The target is a bacterial toxin with this sequence: MEYFDWNEIKNSKLKREREIGFEQAVEAITSDNLIKVEKNPSKKYPNQHIYIININNYCYLVPFVKDDNKVFLKTIIPSRKATKKYIKNL

The starting nanobody, numbered sequentially along its chain, is: EVQLVESGGGVVQPGRSLRLSCAASGFTFSNSFMHWVRQAPGKGLEWIGNILTPELISYNPSLKSLVTISRDDSTNTLYLQMNSLRAEDTAIYYCARGSWSRLSGPLTRGLFRSWGKGTLVTVSS

Folding the sequences together gives this model.
Amino acid sequence: MEYFDWNEIKNSKLKREREIGFEQAVEAITSDNLIKVEKNPSKKYPNQHIYIININNYCYLVPFVKDDNKVFLKTIIPSRKATKKYIKNL
Amino acid sequence: EVQLVESGGGVVQPGRSLRLSCAASGFTFSNSFMHWVRQAPGKGLEWIGNILTPELISYNPSLKSLVTISRDDSTNTLYLQMNSLRAEDTAIYYCARGSWSRLSGPLTRGLFRSWGKGTLVTVSS
Repeated sequence: MEYFDWNEIKNSKLKREREIGFEQAVEAITSDNLIKVEKNPSKKYPNQHIYIININNYCYLVPFVKDDNKVFLKTIIPSRKATKKYIKNL
Repeated sequence: EVQLVESGGGVVQPGRSLRLSCAASGFTFSNSFMHWVRQAPGKGLEWIGNILTPELISYNPSLKSLVTISRDDSTNTLYLQMNSLRAEDTAIYYCARGSWSRLSGPLTRGLFRSWGKGTLVTVSS
């Protein structure tokens, strides 16, 4: 079965610094809070895609790589640009 | 309320093809990971594959040459095309909505947010 994985040291750091961990990201990715999936245009990362997700009315970018059945989440990046684009219609 | 309703099962002869459908409602289908899972009599659950977009489809390696998953977001319908059916493909086939797991392991129903009732496929001469 396909599954999500990540670096645990990175996850602990994200939770401390941003109060958002990969568990919350996966909940958003697998729910109605997934806004969009984009391919990373960088040639350095030809298999990298980016989830754009909504958590508490703010957008985050979650770069990932997929190898067969494994989705490895790299990090969680808050995005003011994406928030203005997808959330700030109020 | 979330509903997933599979259809298209039945008795088919070995070597034939069959397309299963899953009608979805109660959630935003176009942004959801959708999965096909099957359970043969007396066996555990077996993951067939999933789809998020036409560019993001994953298959169980042992079934990859025999199946195709597709979706039609305009009709909220998930499809499973199965080819060259064998007796070992006899199972109840389920569609399931959005899952996550940290680690590889036995597939359990609790890994998915929603499940359909299933549709029985019997491959028999």

Every structure and outcome described here is computed, and none has been measured in a binding experiment.

## Design 1: positions 58 and 98

S58->T/G98->L is predicted to impair binding relative to the start. The first substitution adds a methyl group in CDR2, and the second replaces a flexible CDR3 glycine with a bulky hydrophobic residue. Neither design can be placed reliably on the toxin, so no contacts explain the difference. The starting sequence remains the incumbent.

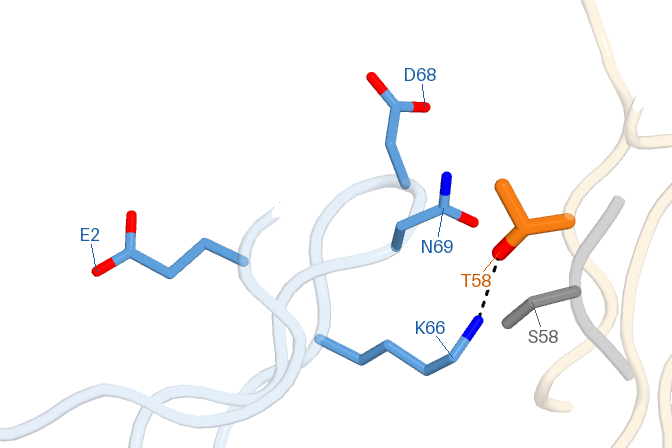
S58->T near target E2, K66, D68 and N69, with the old side chain gray, the new one orange and target residues blue. In every panel, a dashed line is a polar contact in that particular model; the discussion ignores those that don't recur across predictions.

## Design 2: position 99

With S99->G in CDR3, predicted binding improves greatly, and this design becomes the incumbent. The nanobody now takes a defined position on the toxin, although G99 itself only grazes target M1 and T30. The benefit is probably indirect: glycine takes up little room and allows backbone angles that other residues resist, which may help the neighboring loop residues settle against the target.

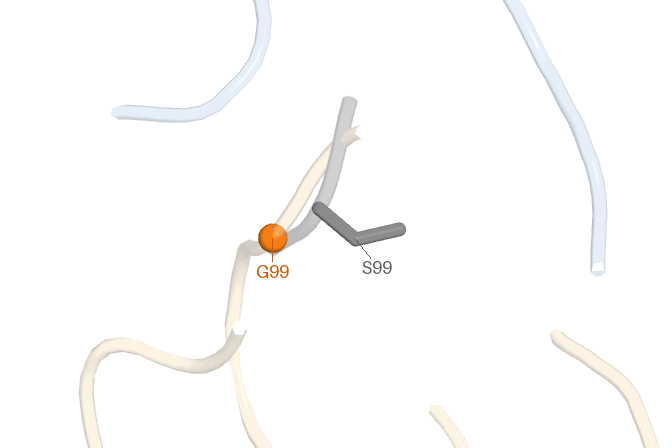
S99->G, with no target residue near enough to be drawn.

## Design 3: position 59

Y59->H leaves predicted binding essentially unchanged and is not kept. Both versions of this CDR2 residue hydrogen-bond to target N69 through the backbone. A main-chain contact can survive a change of side chain, which plausibly explains why either ring serves.

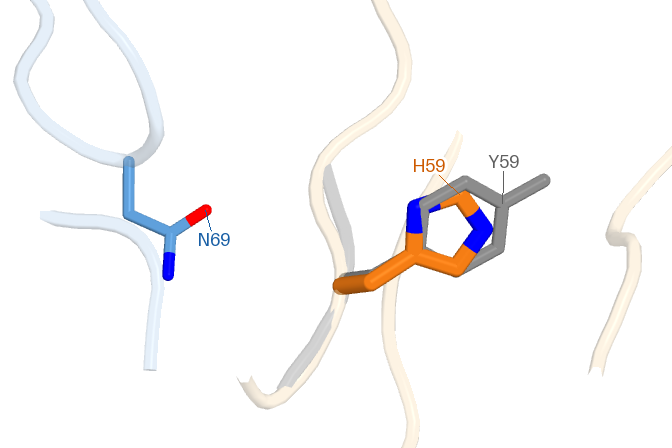
Y59->H beside target N69.

## Design 4: positions 58 and 102

S58->K/R102->F is predicted to impair binding severely. In the incumbent, S58 hydrogen-bonds to target E2 and K66 and rests against E2, while R102 in CDR3 forms salt bridges with target D5 and E8 and lies against W6. The variant has no dependable placement and is dropped. Lysine may be too long for the serine's site, and phenylalanine cannot pair with acids, but the two effects cannot be separated here.

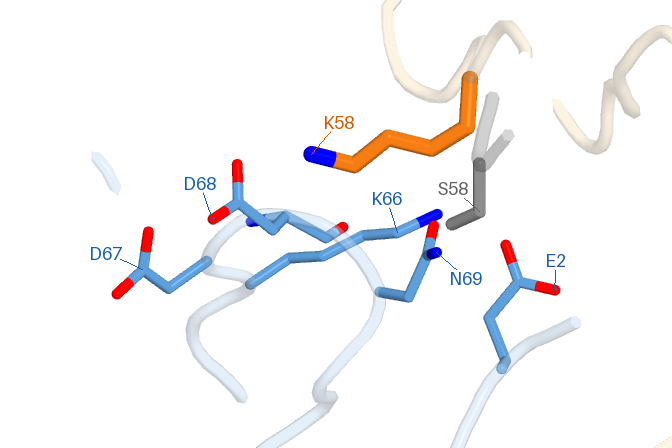
S58->K among target E2, K66, D67, D68 and N69.

## Design 5: position 100

W100->H makes little difference to predicted binding, and the incumbent stands. The CDR3 tryptophan touches target F4, V26, E27 and T30 and hydrogen-bonds to E27. The smaller histidine keeps only the packing with F4 and T30, and binder L56 also loses contact with target V37. These losses do not account for the neutral result, though a ring against F4 and T30 may supply most of what this position needs.

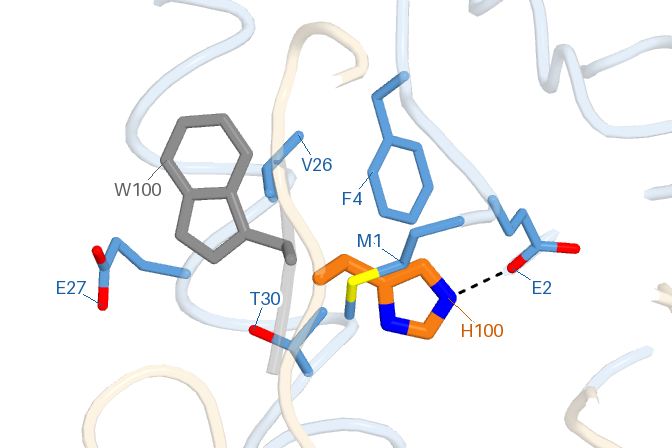
W100->H with target F4, V26, E27 and T30 nearby.

## Design 6: positions 58 and 102

For S58->D/R102->Y, the prediction is a large impairment of binding, so neither substitution is kept. The complex is again too uncertain for new contacts to be read. Aspartate would bring a negative charge to where serine bonds with the acidic target E2, and tyrosine removes the positive charge that pairs with target D5 and E8. Either mismatch could be responsible.

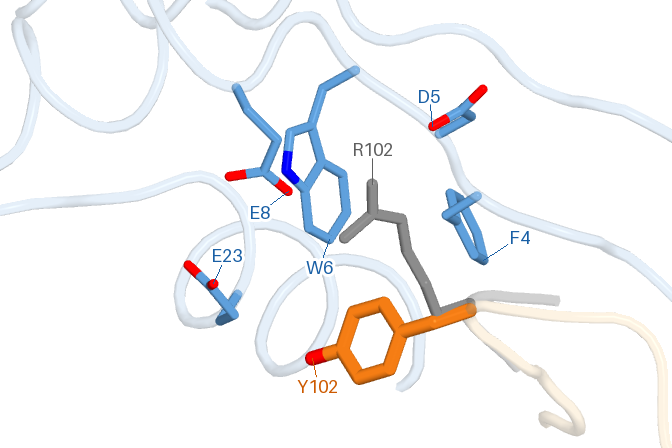
R102->Y near target F4, D5, W6, E8 and E23.

## Design 7: positions 33 and 54

F33->Y/P54->E is predicted to improve binding greatly, and both substitutions carry forward. In CDR1, tyrosine preserves the phenylalanine's packing against target F4, I29 and Y51 and adds a hydrogen bond to Y51. Position 54 in CDR2 makes no lasting target contact as either proline or glutamate. Elsewhere, binder R113 gains a hydrogen bond to target T30, while binder L56 loses touch with target V37.

The added hydroxyl is an attractive explanation, since it finds a polar partner without giving up the ring. However, removing a proline can also reshape a loop, so the credit belongs to the pair.

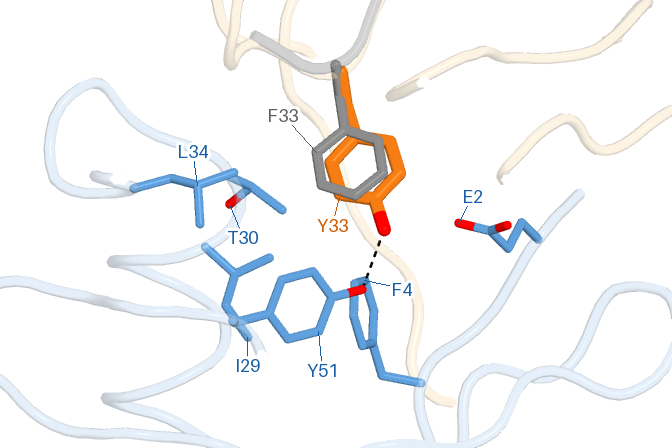
F33->Y among target F4, I29, Y51 and their neighbors.

## Design 8: positions 101 and 103

S101->T/L103->G improves predicted binding and gives a new incumbent. Threonine retains the serine's main-chain hydrogen bond with the backbone of target F4 and, with its extra methyl group, adds packing against target M1 and Y3. Binder L103 has no persistent contact, and its glycine replacement just brushes target Y3. The gain could come from snugger packing, from a more pliable CDR3, or from both.

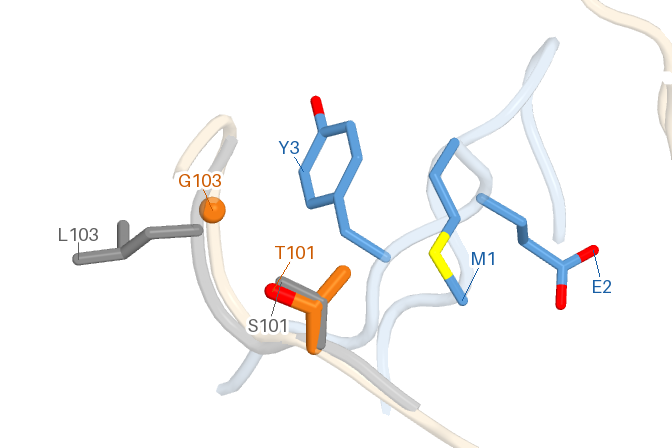
S101->T/L103->G beside target M1, E2 and Y3.

## Design 9: position 107

L107->V is predicted to be neutral for binding, so leucine stays. Either side chain at this CDR3 position makes only glancing contact with target M1, which suggests there is little to lose by shortening it. Binder R102 picks up a hydrogen bond to the backbone of target W6, without evident benefit.

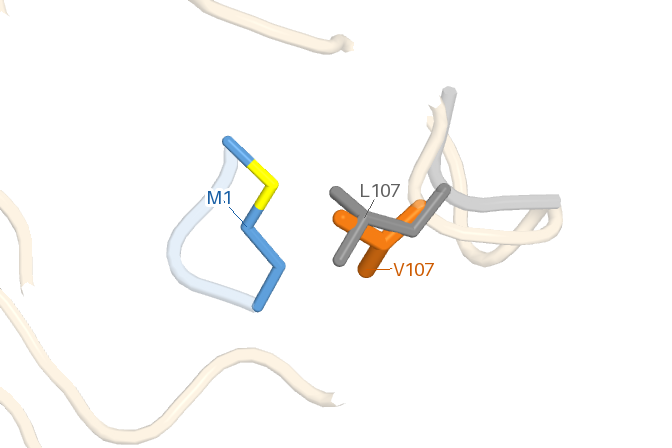
L107->V next to target M1.

## Design 10: positions 101 and 102

T101->L/R102->F sharply impairs predicted binding and is discarded. L101 still touches target M1 but loses the packing with Y3 and the backbone hydrogen bond with F4. F102 stays against target W6 without the salt bridges to D5 and E8. Binder W100 also loses its hydrogen bond to target E27, while binder N50 gains packing with target E2. Hydrophobic contact appears to be a poor replacement for the polar links along this stretch of CDR3.

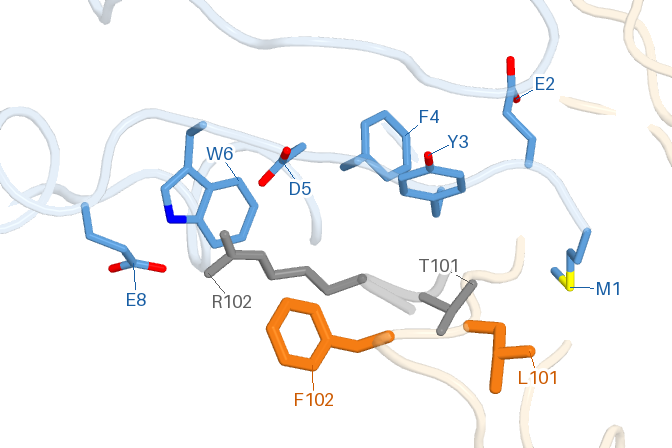
T101->L/R102->F alongside target M1, Y3, F4, D5, W6 and E8.

## Design 11: position 58

S58->V is predicted to impair binding, and the incumbent keeps its serine. Valine has no hydroxyl, so it gives up the hydrogen bonds to target E2 and K66 and leans on target N69 instead. Target E2 also loses its packing with framework residue W47 and its hydrogen bond with binder N50, and binder L56 parts from target H49. New contacts from binder Y33, H35 and W47 to target Y3 do not compensate. This single substitution suggests that a small, unbranched polar side chain helps organize the network around E2.

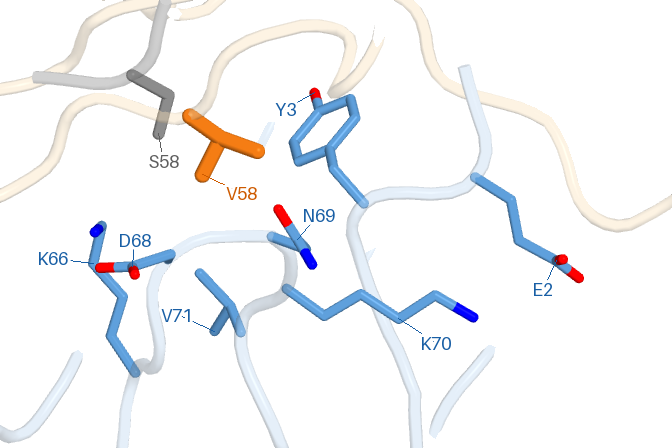
S58->V surrounded by target residues including E2, Y3, K66 and N69.

## Design 12: positions 52 and 112

With L52->M/F112->L, predicted binding is impaired, and the pair is set aside. Both positions keep their partners: target L34 and V37 for residue 52 in CDR2, and target M1 for residue 112 in CDR3. Binder R113 loses its packing against target T30 and S31, although binder N50, W100 and R102 gain contacts. These mixed changes offer no clear explanation, but touching the same residues need not mean fitting them equally well.

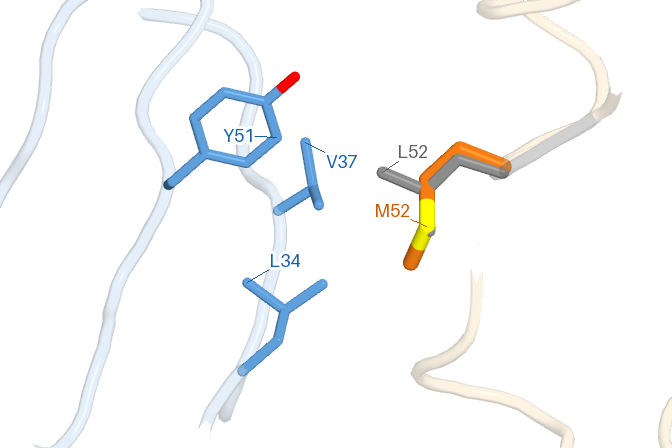
L52->M near target L34, V37 and Y51.

## Design 13: positions 33 and 112

Y33->R/F112->R is expected to impair binding heavily and is not adopted. R33 keeps a hydrogen bond to target Y51 and forms a salt bridge with E2, but loses the ring's packing against F4, I29 and Y51. R112 no longer holds on to target M1. Binder R113 loses its salt bridge and hydrogen bond with target E27, and binder W100 leaves target W6.

Further salt bridges appear, from binder E55 to target K39 and from binder K64 to target D68. Charged groups pay a price for shedding water, which may be why the new pairs fail to offset the losses.

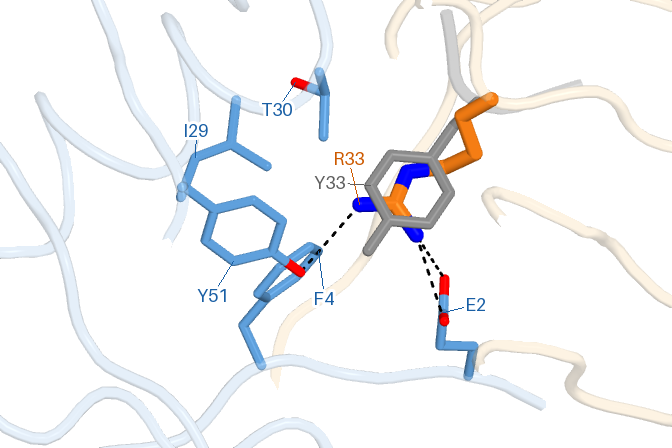
Y33->R with target E2, F4, I29, T30 and Y51.

## Design 14: positions 27 and 33

F27->R/Y33->R impairs predicted binding, leaving the incumbent in place. In CDR1, F27 only skims target D32, and R27 finds no stable partner. R33 again pairs with target E2 and here lies against F4 and T30, but the tyrosine's contacts with I29 and Y51 are gone. Binder R113 loses its hydrogen bond to target T30, while binder N50 gains packing with target E2. Both designs containing R33 fall behind, pointing to a preference for an aromatic ring, though neither tests the substitution alone.

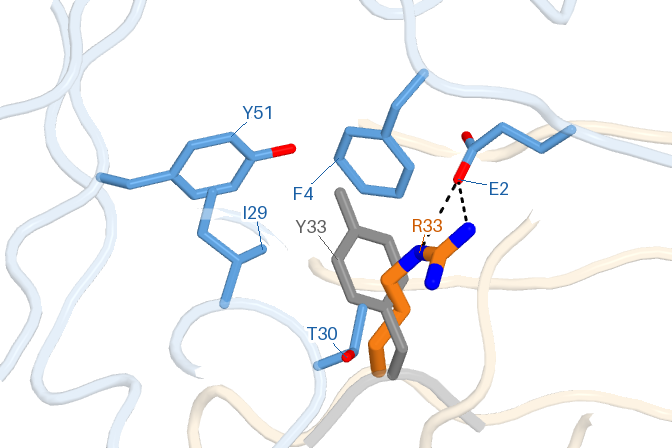
Y33->R in this design, near target E2, F4, I29, T30 and Y51.

## Design 15: positions 57 and 102

I57->P/R102->F is predicted to impair binding strongly and goes no further. Proline preserves the CDR2 backbone hydrogen bond to target K66, whereas F102 keeps contact with target W6 but forfeits the salt bridges to D5 and E8. Binder Y33 loses target F4, and binder W100 loses its W6 packing and E27 hydrogen bond. Added packing of binder L52 with target Y51 and of binder L107 with target M1 does not rescue the design. The missing charge is the likeliest cause, although proline may also strain its loop.

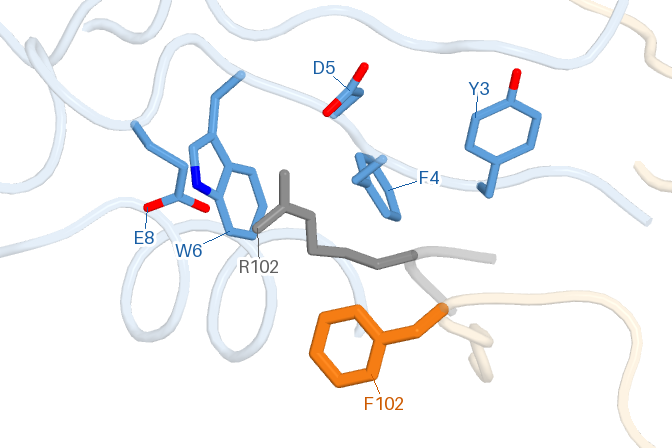
R102->F beside target Y3, F4, D5, W6 and E8.

## Design 16: positions 52 and 101

L52->W/T101->S greatly impairs predicted binding, and the incumbent is retained. In the incumbent, L52 sits against target L34 and V37, and T101 engages target M1, Y3 and F4. The variant has no trustworthy binding geometry to compare. Because S101 is compatible with a defined complex in earlier designs, suspicion falls mainly on tryptophan being too large for the leucine's site.

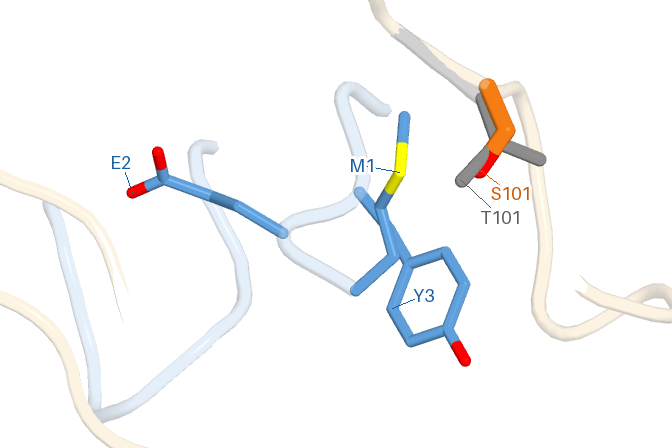
T101->S near target M1, E2 and Y3.

## What the predictions favor

The best design overall is design 8, which carries F33->Y/P54->E/S99->G/S101->T/L103->G. It has a confidently modelled interface and is predicted to bind far better than the start.

Its sequence is: EVQLVESGGGVVQPGRSLRLSCAASGFTFSNSYMHWVRQAPGKGLEWIGNILTEELISYNPSLKSLVTISRDDSTNTLYLQMNSLRAEDTAIYYCARGGWTRGSGPLTRGLFRSWGKGTLVTVSS

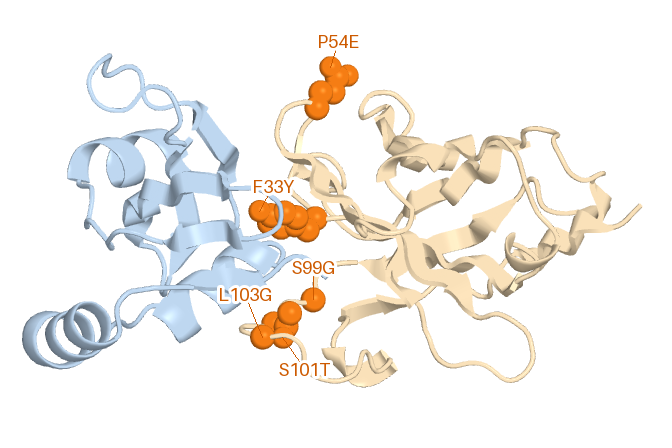
The final complex, with the target pale blue, the binder pale orange and side chains that differ from the start as orange spheres.

The predictions favor a CDR3 that runs along the toxin's N-terminal segment. Glycine at binder position 99 is the only substitution shown to help by itself. After it come a ring at 100 against target F4 and T30, threonine at 101 pairing with the F4 backbone, and arginine at 102 facing target D5 and E8. Binder F112 covers target M1, while the unvaried R97 and R113 pair with target D32 and E27, respectively.

In the other loops, the favored residues are tyrosine at 33 for target F4, I29 and Y51, leucine at 52 for target L34 and V37, and serine at 58 for target E2 and K66. Histidine at 59 or 100 and valine at 107 are tolerated.

The predictions argue against enlarging residue 52 or 58, replacing R102 with an aromatic residue, and putting arginine at 33 or 112, although most of that evidence comes from paired substitutions. This target appears to want positive charge opposite its acidic patches, well-sized rings and aliphatic groups on its hydrophobic ones, and a CDR3 free to reach both.